# Design review: a minibinder against lysozyme g

The target is lysozyme g from Eupercaria.

Target sequence: VAARAAITLSITFTLLPACYGNIMKVETTGASEQTAQQDNLNYSETDLEKMKDYKSIIKNVARQKGIDPALIAAIISRSCRAGKTLKPGGRGRYDENSYGLMQVKKKIEDHLLEGTNILIYFILRIKNAFPDWSKEQQLKGGIAAYNAGDGNIHSYEEVDAKTTCGDYSNDVIARAQWYKRNGGF

Starting binder sequence: EKSLQEKMAEAMKKAKNLEEAEKAMKKIYKEYEKEHPDDDHHSQRFQYLMMMIAMLMMFDENNQ

Modelled complex:
Amino acid sequence: VAARAAITLSITFTLLPACYGNIMKVETTGASEQTAQQDNLNYSETDLEKMKDYKSIIKNVARQKGIDPALIAAIISRSCRAGKTLKPGGRGRYDENSYGLMQVKKKIEDHLLEGTNILIYFILRIKNAFPDWSKEQQLKGGIAAYNAGDGNIHSYEEVDAKTTCGDYSNDVIARAQWYKRNGGF
Amino acid sequence: EKSLQEKMAEAMKKAKNLEEAEKAMKKIYKEYEKEHPDDDHHSQRFQYLMMMIAMLMMFDENNQ
């Protein structure tokens, strides 16, 4: 029994995702026209090639933290949209840096670990503030709160009212559902 | 006034390499923290981390 405590700890680590609800059951009306210019299929699909190179890192972080890997991919996808219109010209402009591929991937993993801790912090803040919401509603609220601050979340019906473009959690959930169905996350 | 995200995006566009982009974005975030000492900054910290990840992914694409 005591020798099984170490195995139990490992199993408990892998069971954490159940505490944050089922991403496929979270309400969304799809990608917002305000930020995507196209439906969520276009943006999620466009970012898929980038996500494939980092799938194992994303899944590893997800497993460690008990967060659906599709949600992590979706948050990155939303953030990449903000950066794509500012992508530098000519690919060679950045290829002279001293960073190796393994160093770049390690930095991404470290940032994801810290970022996912912050997401969980906001999910738990919303859970405490709105204990009568379902786990799925609390998950969506946590996603909105990480964007707008939990002090700006007053009701589920207006959960995105203060978020970027008024659609942050709705858009991220739509992207996450796409990645779960189509991206192998 | 420009948002934290806008300042970082501008710095990333102007940078000549990954090291310069990373240093510039870190400096912008550190200045934000100094200007807002009473905030816990969790939302802005997450925003910063996601922008750093996006930047790193773009540099990795360019190094293929």

Every structure and every effect on binding described here is computed, not measured.

## Helix 2 and the middle of helix 3

The first design carries I28->A, which is expected to help. Neither side chain at this helix 2 position keeps contact with the target. Elsewhere, binder E19 and M58 reach target Y99 and P88, while contacts with target F122 and G83 are lost. The smaller residue may change how the binder's helices settle, but the contacts do not establish a cause. This design becomes the running best.

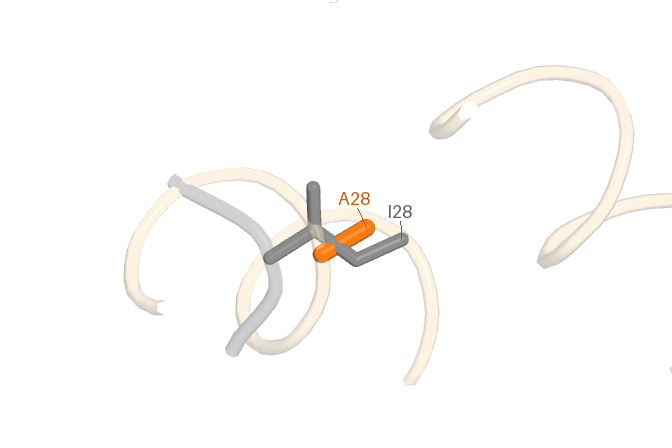
I28->A, with the old side chain gray and the new one orange; target residues, blue in close-ups, are too distant to be drawn here. Throughout, dashed lines are the polar contacts of just the one model drawn; only those that persist from model to model count as bonds in the text.

The swap I53->Q is expected to hurt. From the middle of helix 3, isoleucine rests against target I76, H111 and L112, whereas glutamine retains only L112. A polar amide probably suits this largely nonpolar patch less well than a branched hydrocarbon. I53 stays.

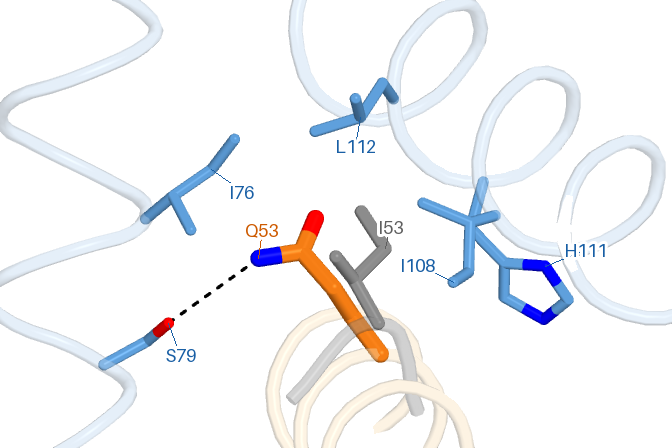
I53->Q with target I76, S79, I108, H111 and L112.

## The target loops around L86 and Y99

With K13->R, little change is expected. Lysine on helix 1 only grazes target T85, and arginine brushes the stretch from T85 to P88 just as lightly. The charge is conserved and neither residue makes a firm contact, which may explain the tie. The swap is not kept.

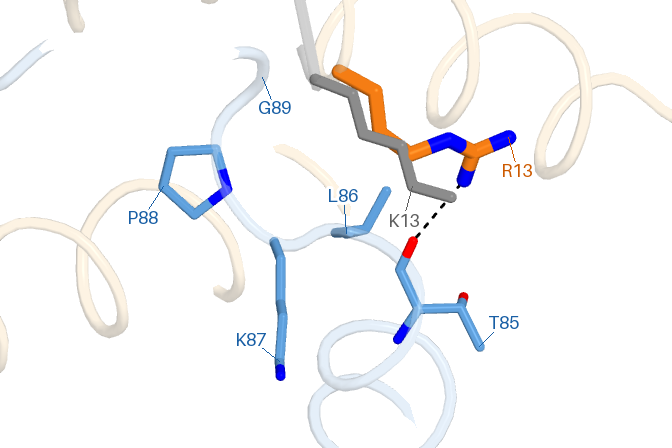
K13->R beside the target loop from T85 to G89.

The pair E19->Q + E22->T is expected to hurt badly. In the running best, these helix 2 glutamates both meet target Y99: E19 lies against it, while E22 hydrogen bonds to it and forms a salt bridge with target K107. The variant cannot be placed reliably on the target, so its contacts are unknown. Losing the charge and reach of E22 is a plausible cause, though the swaps are not tested separately. Both glutamates remain.

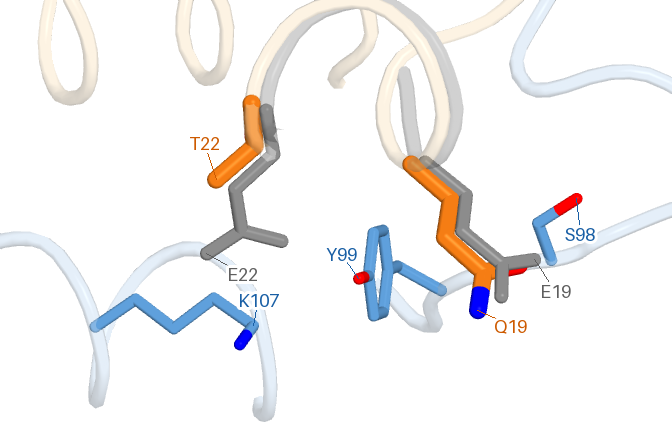
E19->Q + E22->T laid onto the earlier design's pose, with target S98, Y99 and K107.

On helix 1, A9->Y is expected to help. Alanine scarcely reaches target T85 and L86; tyrosine lies against both and hydrogen bonds to the T85 backbone. The longer side chain appears to close a gap to this loop. Among other shifts, binder A21 meets target Y94 and binder E61 pairs with target K50, while binder E19 loosens from target Y99. Y9 joins A28 in the running best.

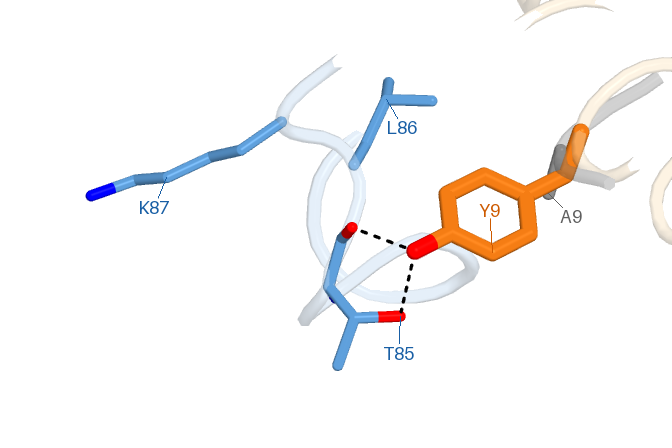
A9->Y with target T85, L86 and K87.

M51->N is expected neither to help nor to hurt. This helix 3 methionine only skims target L86, and asparagine has no lasting target contact. The position seems peripheral enough to accept a polar residue. The running best keeps M51.

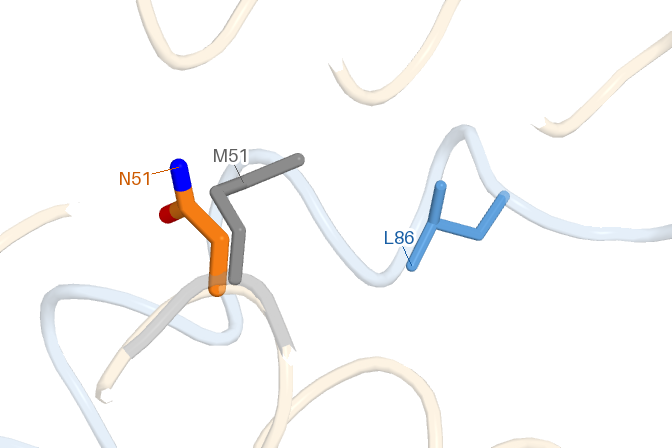
M51->N near target L86.

Back on helix 1, Y9->E is expected to make little difference. Glutamate still touches target L86 and hydrogen bonds to T85, and binder M12 and K13 gain contacts along the same loop. Taken with the alanine result, this suggests that position 9 benefits from reach and a hydrogen-bonding group, with no need for a ring. Y9 is retained.

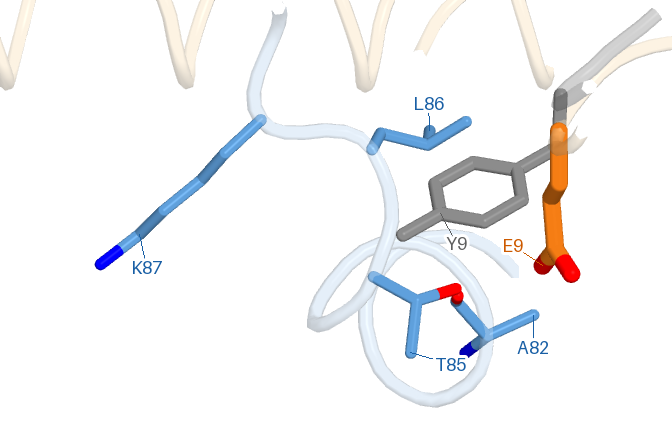
Y9->E with target A82, T85, L86 and K87.

## The target's I118 patch and the rim at Y94 and Y99

Together, E19->D + F46->Y are expected to hurt severely. F46 on helix 3 nestles among target I75, G115, I118 and Y146. In the variant the binder sits differently: its Y46 has no stable target contact, and its D19 forms a salt bridge with target K107. The added hydroxyl may be hard to bury in that nonpolar patch, but either swap could contribute to the move. Neither is kept.

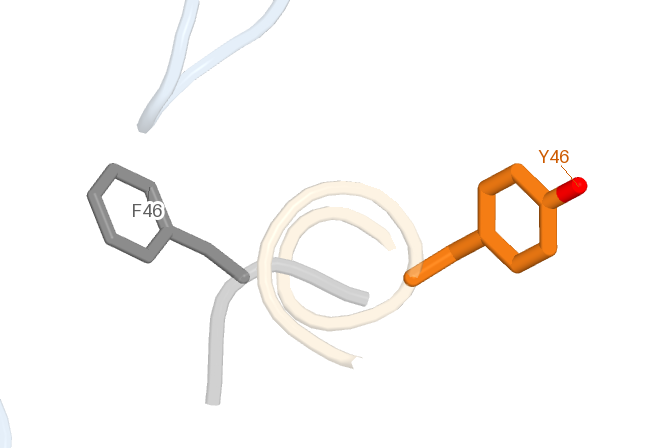
F46->Y with the old binder laid onto the new pose, where no target residue is near enough to be drawn.

For E19->L, the expected effect is neutral. Leucine settles against target Y99, which glutamate only brushes in the running best. That closer contact brings no evident gain, and the charge at this helix 2 position appears dispensable. E19 stays.

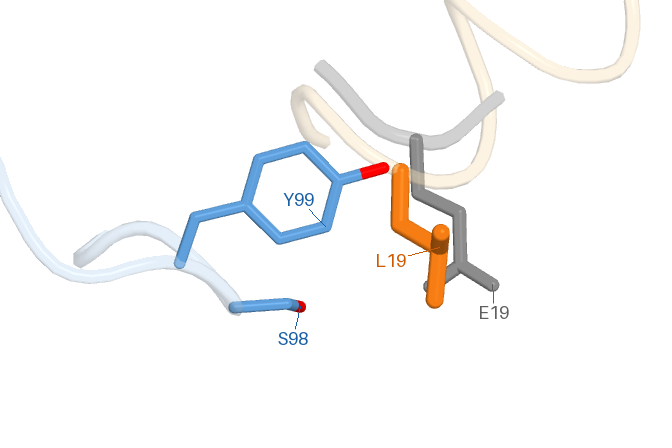
E19->L with target S98 and Y99.

The design with F46->W + L56->I is expected to hurt binding considerably. Tryptophan keeps target I118 and Y146 but trades I75 and G115 for N147 and Y168, as though too bulky for phenylalanine's place. Further along helix 3, L56 spans target V104, K107 and I108, whereas isoleucine, branched nearer the backbone, holds only I108. Both sites lose contacts, so neither swap can take the blame alone. Both are dropped.

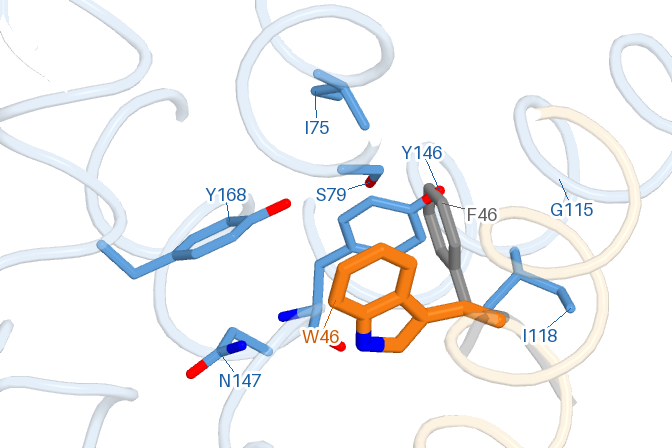
F46->W with target residues including I75, G115, I118, Y146, N147 and Y168.

Near the end of helix 3, F59->I + N62->R is expected to leave binding about the same. Isoleucine preserves phenylalanine's contact with target Y94 but gives up V104. Arginine, like asparagine, makes only glancing contact around target R91. A smaller nonpolar residue seems tolerable at position 59, at least in this pairing. The running best is unchanged.

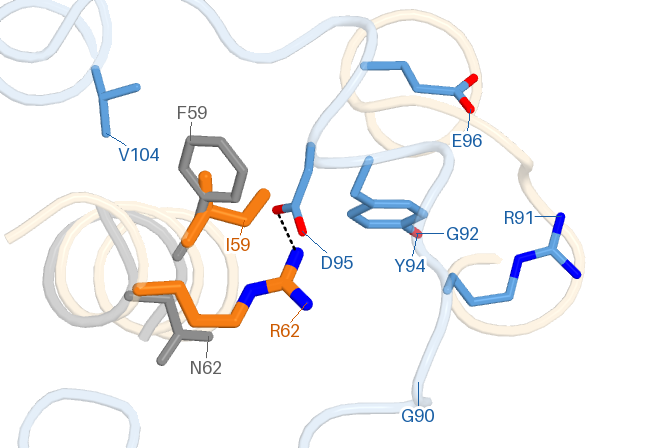
F59->I + N62->R with target residues including R91, G92, Y94 and V104.

Combining F46->L + L56->G is expected to hurt a great deal. Leucine still occupies the patch at target G115, I118 and Y146, gaining L119 and losing I75. Glycine removes the side chain that covered target V104, K107 and I108, and its flexibility may also weaken helix 3. Position 56 is therefore a reasonable suspect, although its effect is not isolated. F46 and L56 remain.

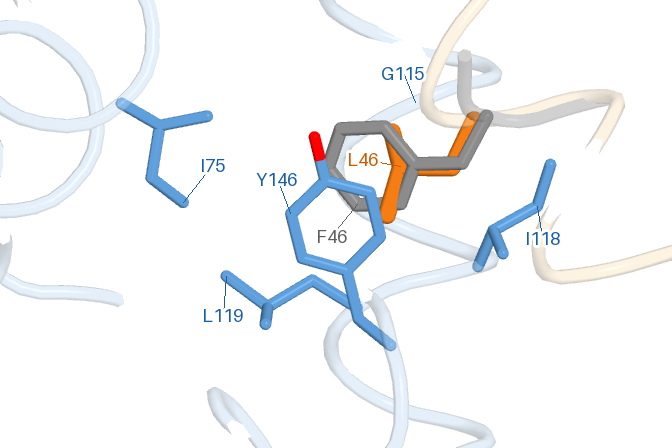
F46->L with target I75, G115, I118, L119 and Y146.

## Along helix 3 and the loop before it

D40->Y + D60->E is expected to hurt. In the binder's loop, D40 touches target F122 and sits near the like-charged target D150. Tyrosine removes that pairing, instead meeting target G149 and hydrogen bonding to the G151 backbone. On helix 3, D60 hydrogen bonds to target Y54 and touches K105, while the longer glutamate holds neither. The loss at position 60 may outweigh any relief at 40, though this design cannot separate them. Neither swap is carried forward.

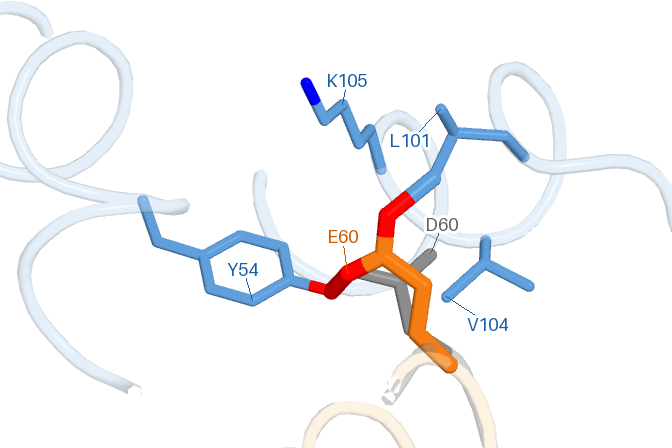
D60->E with target Y54, L101, V104 and K105.

The helix 3 swaps L49->H + N62->L are expected to help. Histidine keeps leucine's contacts with target H111 and E114 and adds a hydrogen bond to H111, plausibly a better match for these polar neighbours. L62 rests on the nonpolar ring of target P88, whereas asparagine only grazed target R91 and G92. Binder Y48 and M52 also close in on target H111, and binder D60 gains a salt bridge with target K105. The credit belongs to the pair, and both enter the running best.

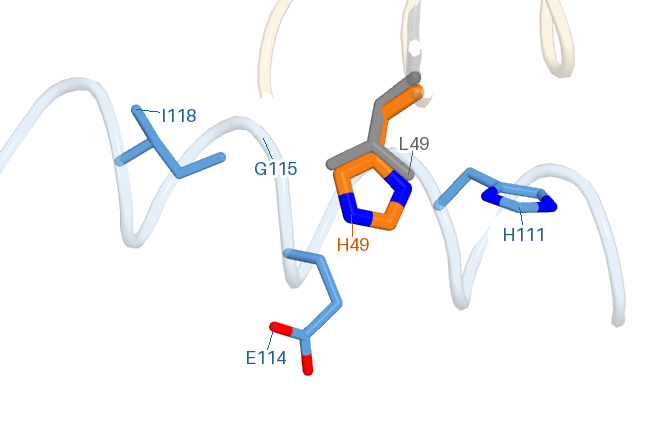
L49->H with target H111, E114, G115 and I118.

At the start of helix 3, H42->L is expected to hurt. Histidine lies against target Y121 and F122; leucine keeps both and adds I118, so the local contacts do not explain the result. Contacts elsewhere shift both ways, with binder A21, M50 and A54 each losing a partner. A flat, polar ring may suit this aromatic site better. H42 stays.

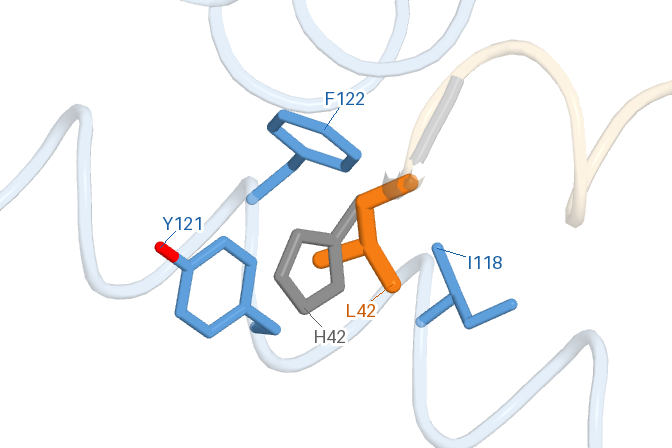
H42->L with target I118, Y121 and F122.

## The whole interface

The best design overall carries A9->Y + I28->A + L49->H + N62->L. Together these swaps are expected to help greatly relative to the start, and the interface is predicted with confidence.

Final binder sequence: EKSLQEKMYEAMKKAKNLEEAEKAMKKAYKEYEKEHPDDDHHSQRFQYHMMMIAMLMMFDELNQ

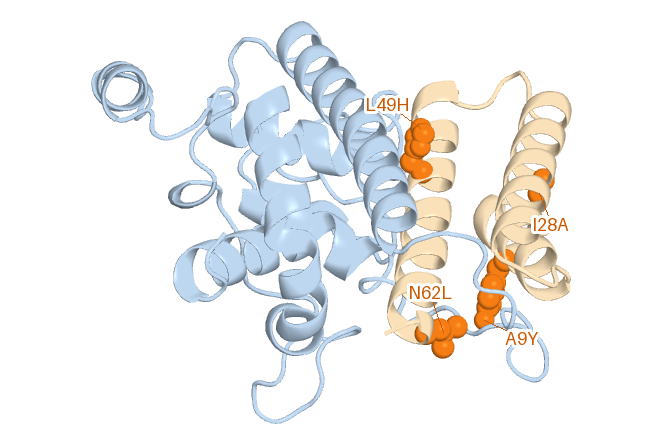
The final complex, with the target pale blue, the binder pale orange and side chains that differ from the start as orange spheres.

The predictions favor a binder whose helix 3 presents a closely fitted nonpolar face: F46 against target I75, I118 and Y146, I53 against target H111 and L112, and L56 against target V104, K107 and I108. Binder M57 and M58 extend that face in the model but are untested. Glutamine at 53 is best avoided, and swaps at 46 and 56 call for caution, since every design altering them fares far worse, although always with two swaps at once.

Around this face, the predictions favor well-placed polar groups: binder E22 at target Y99 and K107, the short acid D60 at target Y54 and K105, and binder H49 at target H111, accompanied by nonpolar L62 on target P88. The evidence for each comes from paired swaps. Single swaps favor histidine over leucine at binder position 42, alanine over isoleucine at 28, and a long, hydrogen-bonding side chain at 9 to reach the target loop around L86. Binder positions 13, 19 and 51 tolerate the single swaps tried and appear to leave the most room for variation.